A proline, the first of an adjacent pair in a proline-rich loop, lay at the heart of the site modelled for this nanobody. The target was an ER-bound oxygenase mpaB/mpaB'/Rubber oxygenase catalytic domain-containing protein from Streptomycetaceae. Nothing was measured at the bench: all structures and outcomes here came from a model that predicts structure.

Target sequence: MDGDPYAQAHAVYRAMARGELGNDLRLGLNLGFYRTFAVPGIARVLAGTGKMTTRPKARAKATGALIYTLIDHGPHHPAGARAVTTLNHLHAGLPAGDDEFVYVLAAFCVAPIHWIDAHGRRPTTPQEKTSAHAFYADLGQRMNLPPIPGSFDDLEAWMDAYEQRHFAVTPEGRALMRATRNLLTDRFPRALAPLVHAGTNTLFDTRFLEAIGASPPTWPVRALVRAALRVRAWNAARGTRAKESSTRP

Starting nanobody (VHH, 121 residues): EVQLVESGGGLVQPGGSLTLSCAASGFTISTFSLAWYRQAPGKKRELVAGINVNRRHLYADSVKGRFTISRDNAKNSVYLQMNSLRAEDTAVYYCAALRADDDLNRYNAYWGQGTLVTVSS

The two are predicted to dock like this:
């Protein structure tokens, strides 16, 4: 019998999250989460409790903890099974459509891969794309959602079409983005807040920026941040190669 | 030995209706999610409709309100009812079966060979 294809896919995705791409994947997952604010139905659900706009860090941390528990342990481990049970309880209480939940899976699957391929220390491999897809397809099935598109490429195309039809400016999406952006600026002196905000917009494409009512960055800011991202990626790649070359039996 | 065979394609006028069928053999569909995809010439393949084991369904926005996916586990078949057909619905339509198998931790996808739907006056 050949190896277990899901176990192999889960191991590859866990290695992405906990290995050399780990910081890149974590940032990409955060960007994917922000991207969901551009979907009006999702934004209304997230803003509807008031807690995401007043306590966004705690709500985002809780969601991230569940996903990382599944990444670390898989769905068969007791901790992973409890994480799925918790997701299902939270899912059942939310007034969101199945297509909106499928979009959230797409955002967590696809947006990090896009970010890593564009700005990470190295491009993702086809196996990493297939493994990410298998992980989220399995999760969607355990959440009793309709099937996500059956390959990474199919999910990517579905996500693109979904965004073209559903991204829209809403008061809820703008409020969510303002609330989560303030978490970043708290790490810097207040005199730098406008620069930090403008630099952050470079991390997002035009479609998303329009959907949250944000201004595109100016050409000089965009050029500076893109240059910094290239240096970051180059330094990370050098660090990885240095560690590999220094490993001895 | 595992097969998905689509049928029911053909030529139809705009505004018309067509029912696609997909019969499975060599396995039972009862534990699979099922989907219809389509590919028009020069375009990427796209999801049209999906249905899980509990009959929760997903439709592409372009077909919502016009197409209906259904499953019949007793006949080992999945169906796509297509109403109010438009020229842009012209494509080869594919049936697919997908399962992430908990017992084996497998990700299985089976595909049919496709059936052509042409919508033209």

Residues are numbered sequentially along each chain, not by an antibody scheme. In the starting complex, the binder's CDR2 met the target loop around N144 and P146 and reached the helical residues D98, D99, V102 and W158. CDR3 lay against the target helix running from H133 to Q141, while the framework contacted target P149, G150, D154, R165 and H166. Each trial was built on and compared with the parent sequence, meaning the best design up to that point.

## Trial 1: R56K and L104E

In CDR2, binder R56 formed a salt bridge with target D98, hydrogen-bonded to the backbone of N144 and rested against P146. Binder L104, in CDR3, only grazed target D4. The double variant scored far below the parent sequence, and the model could not place it reliably. Lysine keeps the charge but lacks arginine's reach, and a glutamate near D4 might be repelled, so this trial alone could not assign the blame.

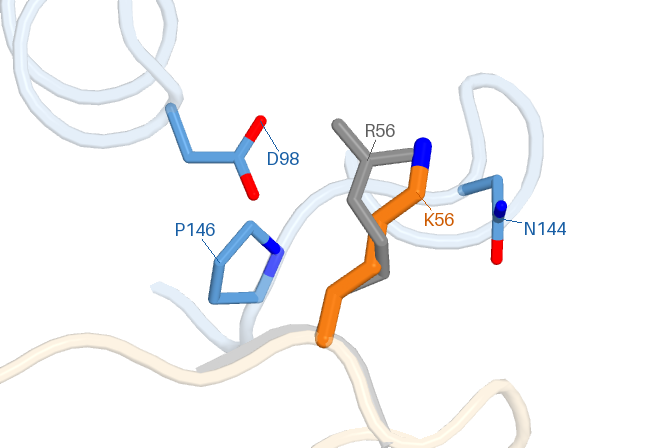
R56K laid onto the parent's pose, with the old side chain in gray, the new one in orange, and target D98, N144 and P146 in blue. In every panel, a dashed line is a polar contact in that particular model; the text follows the consensus of the predictions, so the two can differ.

## Trial 2: L58Y and R99L

Binder L58, in CDR2, sat among target D99, V102, P146 and W158, whereas binder R99, in CDR3, made only marginal contact with target Q141. Together the substitutions gave a large predicted loss. No dependable binding arrangement emerged. Tyrosine may have been too bulky for the mostly nonpolar pocket, although the loss of R99 could also have mattered.

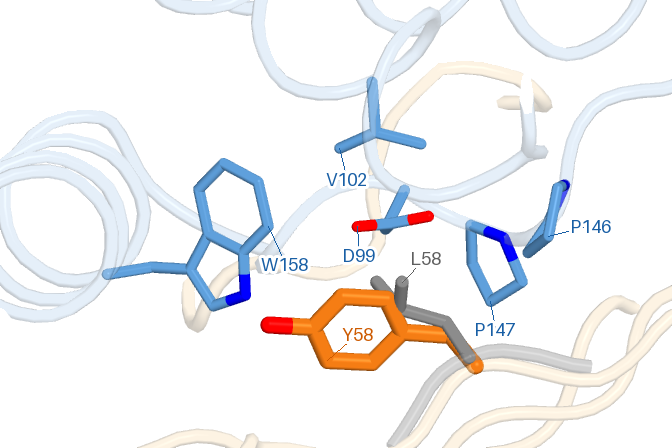
L58Y superimposed on the parent's pose, with target D99, V102, P146, P147 and W158.

## Trial 3: H57T

H57, in the binder's CDR2, brushed target D98 and P146. With threonine there, the nanobody was more likely to bind, by the model, and H57T entered the parent sequence. T57 touched the same residues just as lightly, so the contacts did not explain the gain. One possibility is that threonine, which suits extended backbones, steadied the strand carrying binder R56 and L58.

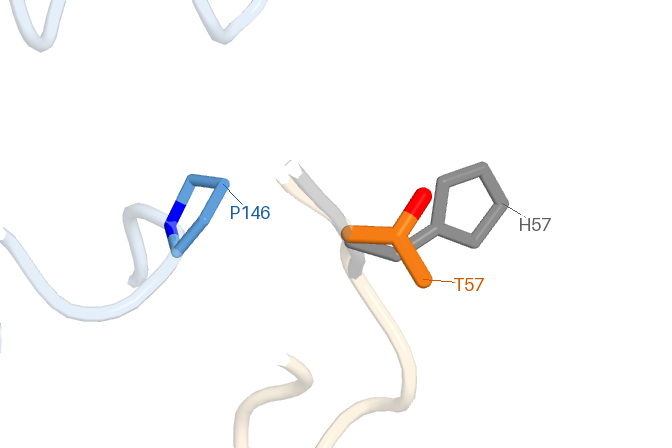
H57T beside target P146.

## Trial 4: A100N

In CDR3, binder A100 lay against target A137 and D138, and its backbone hydrogen-bonded to Q141. The variant scored below the parent sequence and was set aside. N100 kept the backbone bond and added a hydrogen bond to D138, but the nanobody shifted, position 100 left A137, and binder Y107 lost its contact with target H133. Making room for the larger side chain probably cost more than the new bond returned.

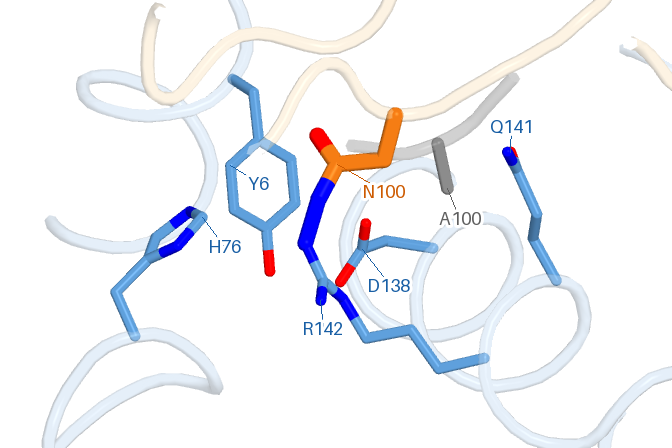
A100N, with the earlier binder laid onto the new pose, near target Y6, H76, D138, Q141 and R142.

## Trial 5: R56K

This time the lysine substitution was made alone, at a position where the parent's R56 paired with target D98 and leaned on P146. The predicted loss was large. The model found no convincing placement, which showed that R56K could do the damage without L104E. Positive charge was evidently not enough, and the site may depend on the length and flat, hydrogen-bonding guanidinium group of arginine.

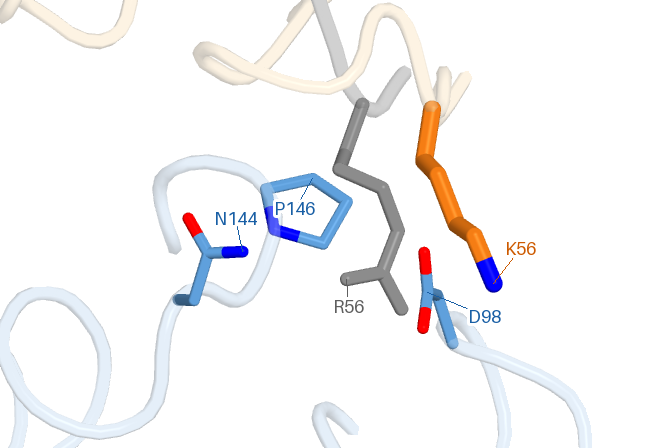
R56K with target D98, N144 and P146.

## Trial 6: Y107D

Binder Y107, in CDR3, spanned target H133 and A137 in the helix and I148 and G150 in the loop. By the model, aspartate made the nanobody far less likely to bind. Its position on the target became uncertain. A short, charged side chain presumably could not cover the surface that the aromatic ring had covered, and would be costly to shield from water.

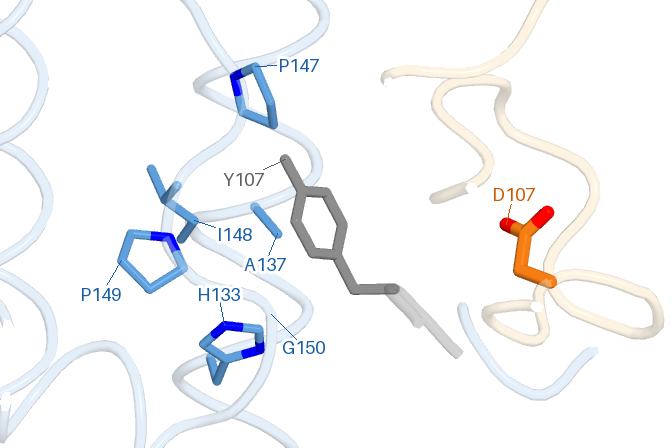
Y107D laid onto the parent's pose, among target H133, A137 and P147 to G150.

## Trial 7: N52I

N52, in the binder's CDR2, hydrogen-bonded to the backbone of target N144 and L145 and to the N144 side chain, and also touched P146. The isoleucine variant scored far below the parent sequence. No trustworthy complex was available to inspect. Isoleucine's side chain cannot form hydrogen bonds, so it probably left the loop's polar groups without a partner.

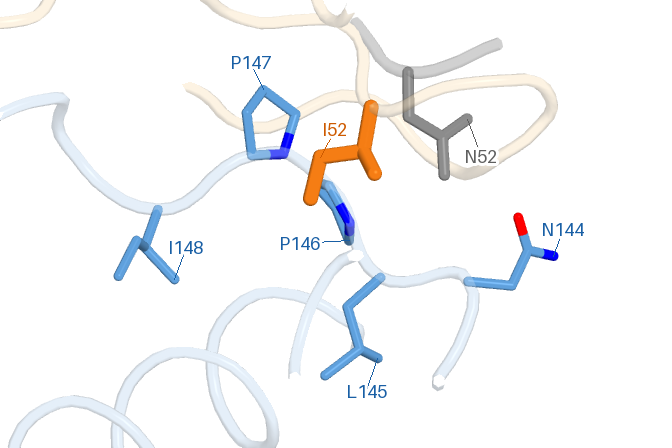
N52I overlaid on the parent's pose, alongside target N144 to I148.

## Trial 8: N105G

Binder N105, in CDR3, had no consistent contact with the target. Replacing it with glycine brought a predicted gain, and N105G was carried forward with H57T. G105 made only a glancing contact with target A9, too little to account for the result. Glycine may have let CDR3 adopt a backbone shape that fitted the target more easily.

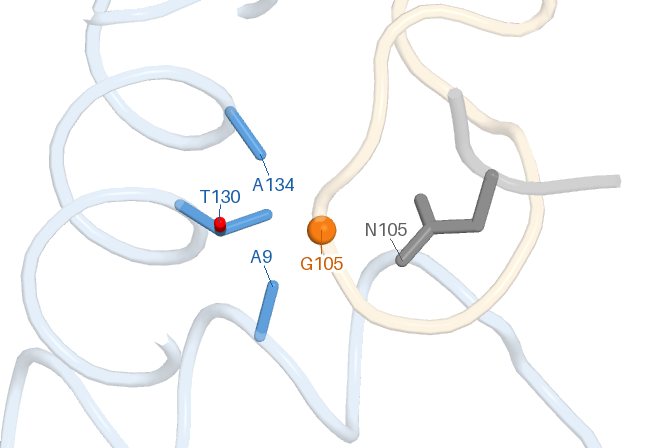
N105G, with the earlier binder laid onto the new pose, near target A9, T130 and A134.

## Trial 9: L58I and D103E

Binder L58 occupied the pocket formed by target D99, V102, P146 and W158, while binder D103, in CDR3, had no stable partner on the target. The pair scored above the parent sequence, and both substitutions were kept. I58 contacted the same residues as leucine had, and E103 just reached target H76. A snugger fit from isoleucine's branching or the extra length of glutamate could have helped, but neither was tested alone.

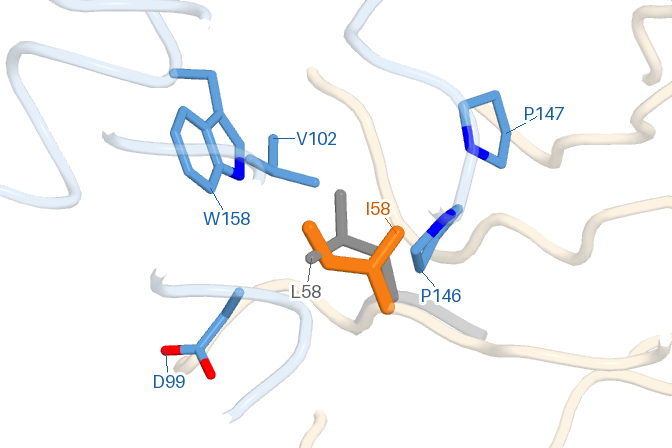
L58I among target D99, V102, P146, P147 and W158.

## Trial 10: S33G

S33, in the binder's CDR1, rested against target P147. Removing its small side chain caused a large predicted loss. The model no longer settled on a binding mode. Glycine may have left a gap beside the proline, or made the backbone at the end of CDR1 too flexible.

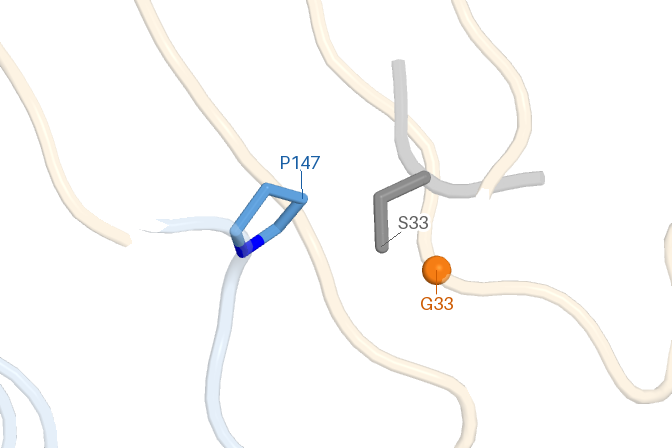
S33G next to target P147.

## Trial 11: N52D

In the parent sequence, binder N52 still hydrogen-bonded to the side chain of target N144 and the backbone of N144 and L145, and it lay against L145. Aspartate, despite its nearly identical shape, left the nanobody much less likely to bind, by the model. The variant could not be positioned with any certainty. Aspartate and isoleucine both lack asparagine's side-chain NH2, which suggests that donating hydrogen bonds to the loop was the important feature.

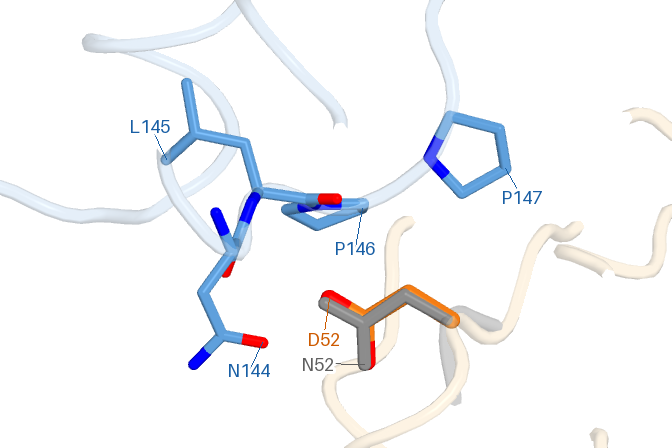
N52D laid onto the parent's pose, with target N144, L145, P146 and P147.

## Trial 12: R56F and D102Y

Binder R56 held its salt bridge to target D98 and its contact with P146. Binder D102, in CDR3, lay against target H76 and R142, with a hydrogen bond from its backbone to the former and a salt bridge to the latter. With aromatic residues at both positions, the design scored far below the parent sequence. The predicted complex was too uncertain to read. Neither ring could replace a salt bridge, a likely reason for the loss, but the share due to D102Y remained unknown.

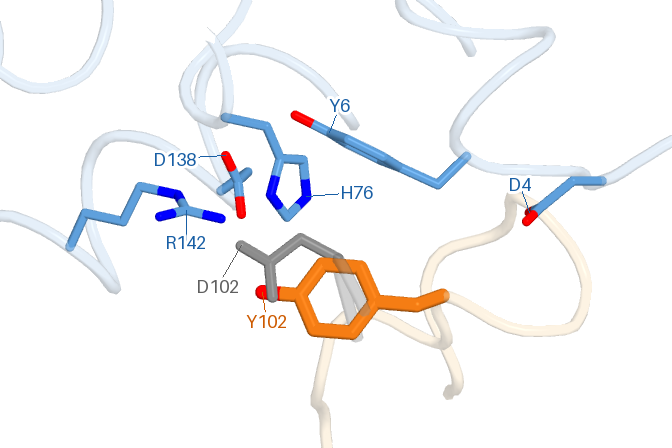
D102Y superimposed on the parent's pose, with target D4, Y6, H76, D138 and R142.

## Trial 13: G50M and I58V

In the binder's CDR2, G50 lightly touched target P147, and I58 nestled against target D99, V102, P146 and W158. A large predicted loss followed these substitutions. The model offered no reliable arrangement for the two proteins. Methionine may have crowded the loop where glycine had left room, valine may have underfilled the pocket, or both.

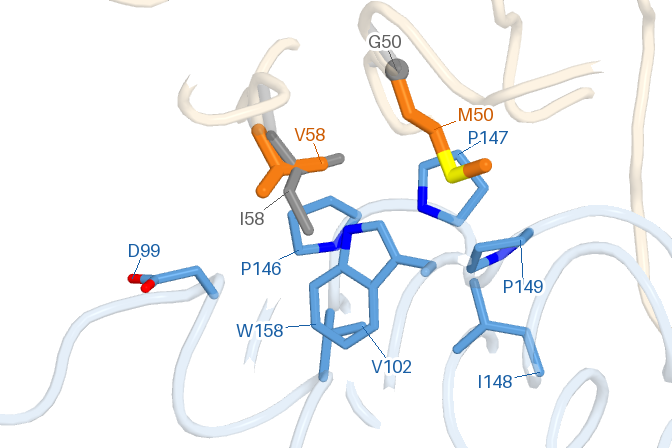
I58V and G50M laid onto the parent's pose, with target D99, V102, P146 to P149 and W158.

## Trial 14: R56S

Serine replaced the binder arginine that bridged to target D98 and lay along P146. This variant scored far below the parent sequence. S56 still touched P146, but the salt bridge was gone. Nearby, binder N52 gained contact with P146 and lost its hydrogen bond to the side chain of target N144. Taken with the lysine and phenylalanine variants, this suggested that the site needed arginine's particular way of pairing with D98, which may also have helped align CDR2.

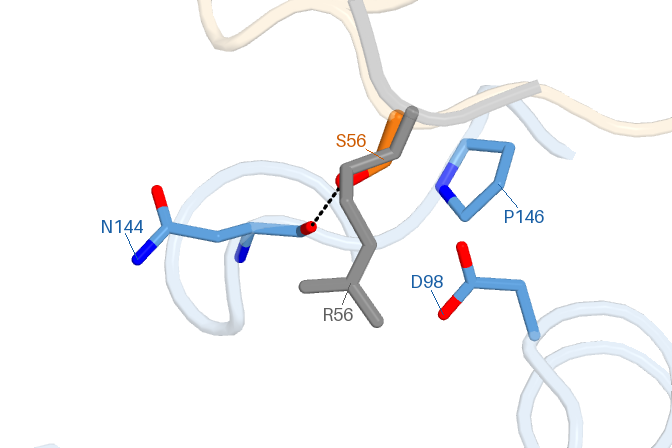
R56S with target D98, N144 and P146.

## The resulting design

The best design was the one from trial 9, carrying H57T, L58I, D103E and N105G. It scored far above the starting nanobody, and its interface was predicted with confidence. In that complex, the backbone of binder G105 hydrogen-bonded to the backbone of target Y6.

Final sequence: EVQLVESGGGLVQPGGSLTLSCAASGFTISTFSLAWYRQAPGKKRELVAGINVNRRTIYADSVKGRFTISRDNAKNSVYLQMNSLRAEDTAVYYCAALRADDELGRYNAYWGQGTLVTVSS

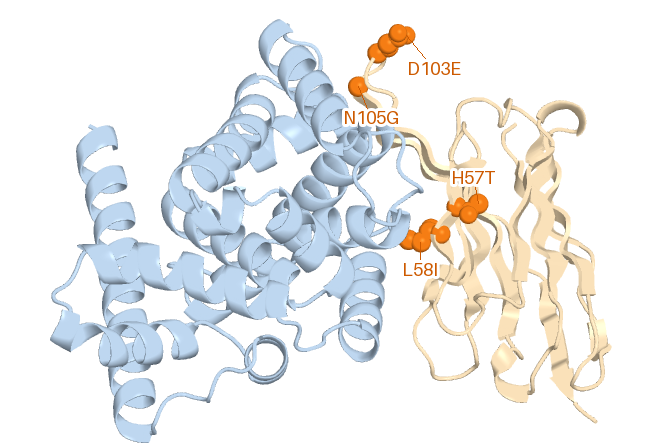
The whole final complex, with the target in pale blue, the binder in pale orange and the side chains that differ from the start as orange spheres.

## What this target wants

The predictions favored a binder that held the target's proline-rich loop with closely matched side chains: asparagine at 52 to hydrogen-bond with target N144 and L145, arginine at 56 to pair with D98, and serine at 33 against P147. Leucine or isoleucine at 58 suited the pocket by target V102 and W158, although every substitution there came with another.

In CDR3, the model preferred a small residue at 100 beside target D138 and tyrosine at 107 over H133 and A137. Binder D102 paired with target R142 but was never varied alone. The framework contacts made by binder Y37, R45, L47 and D61 were present in both the starting and final designs and went untested.

Predicted gains came mostly from the margins of the interface, with threonine at 57, glycine at 105, and the combination of I58 and E103. The predictions argued against enlarging A100, stripping the side chain from S33 or trading the Y107 ring for a short acid, and against even conservative substitutions at the polar anchors, such as R56K and N52D.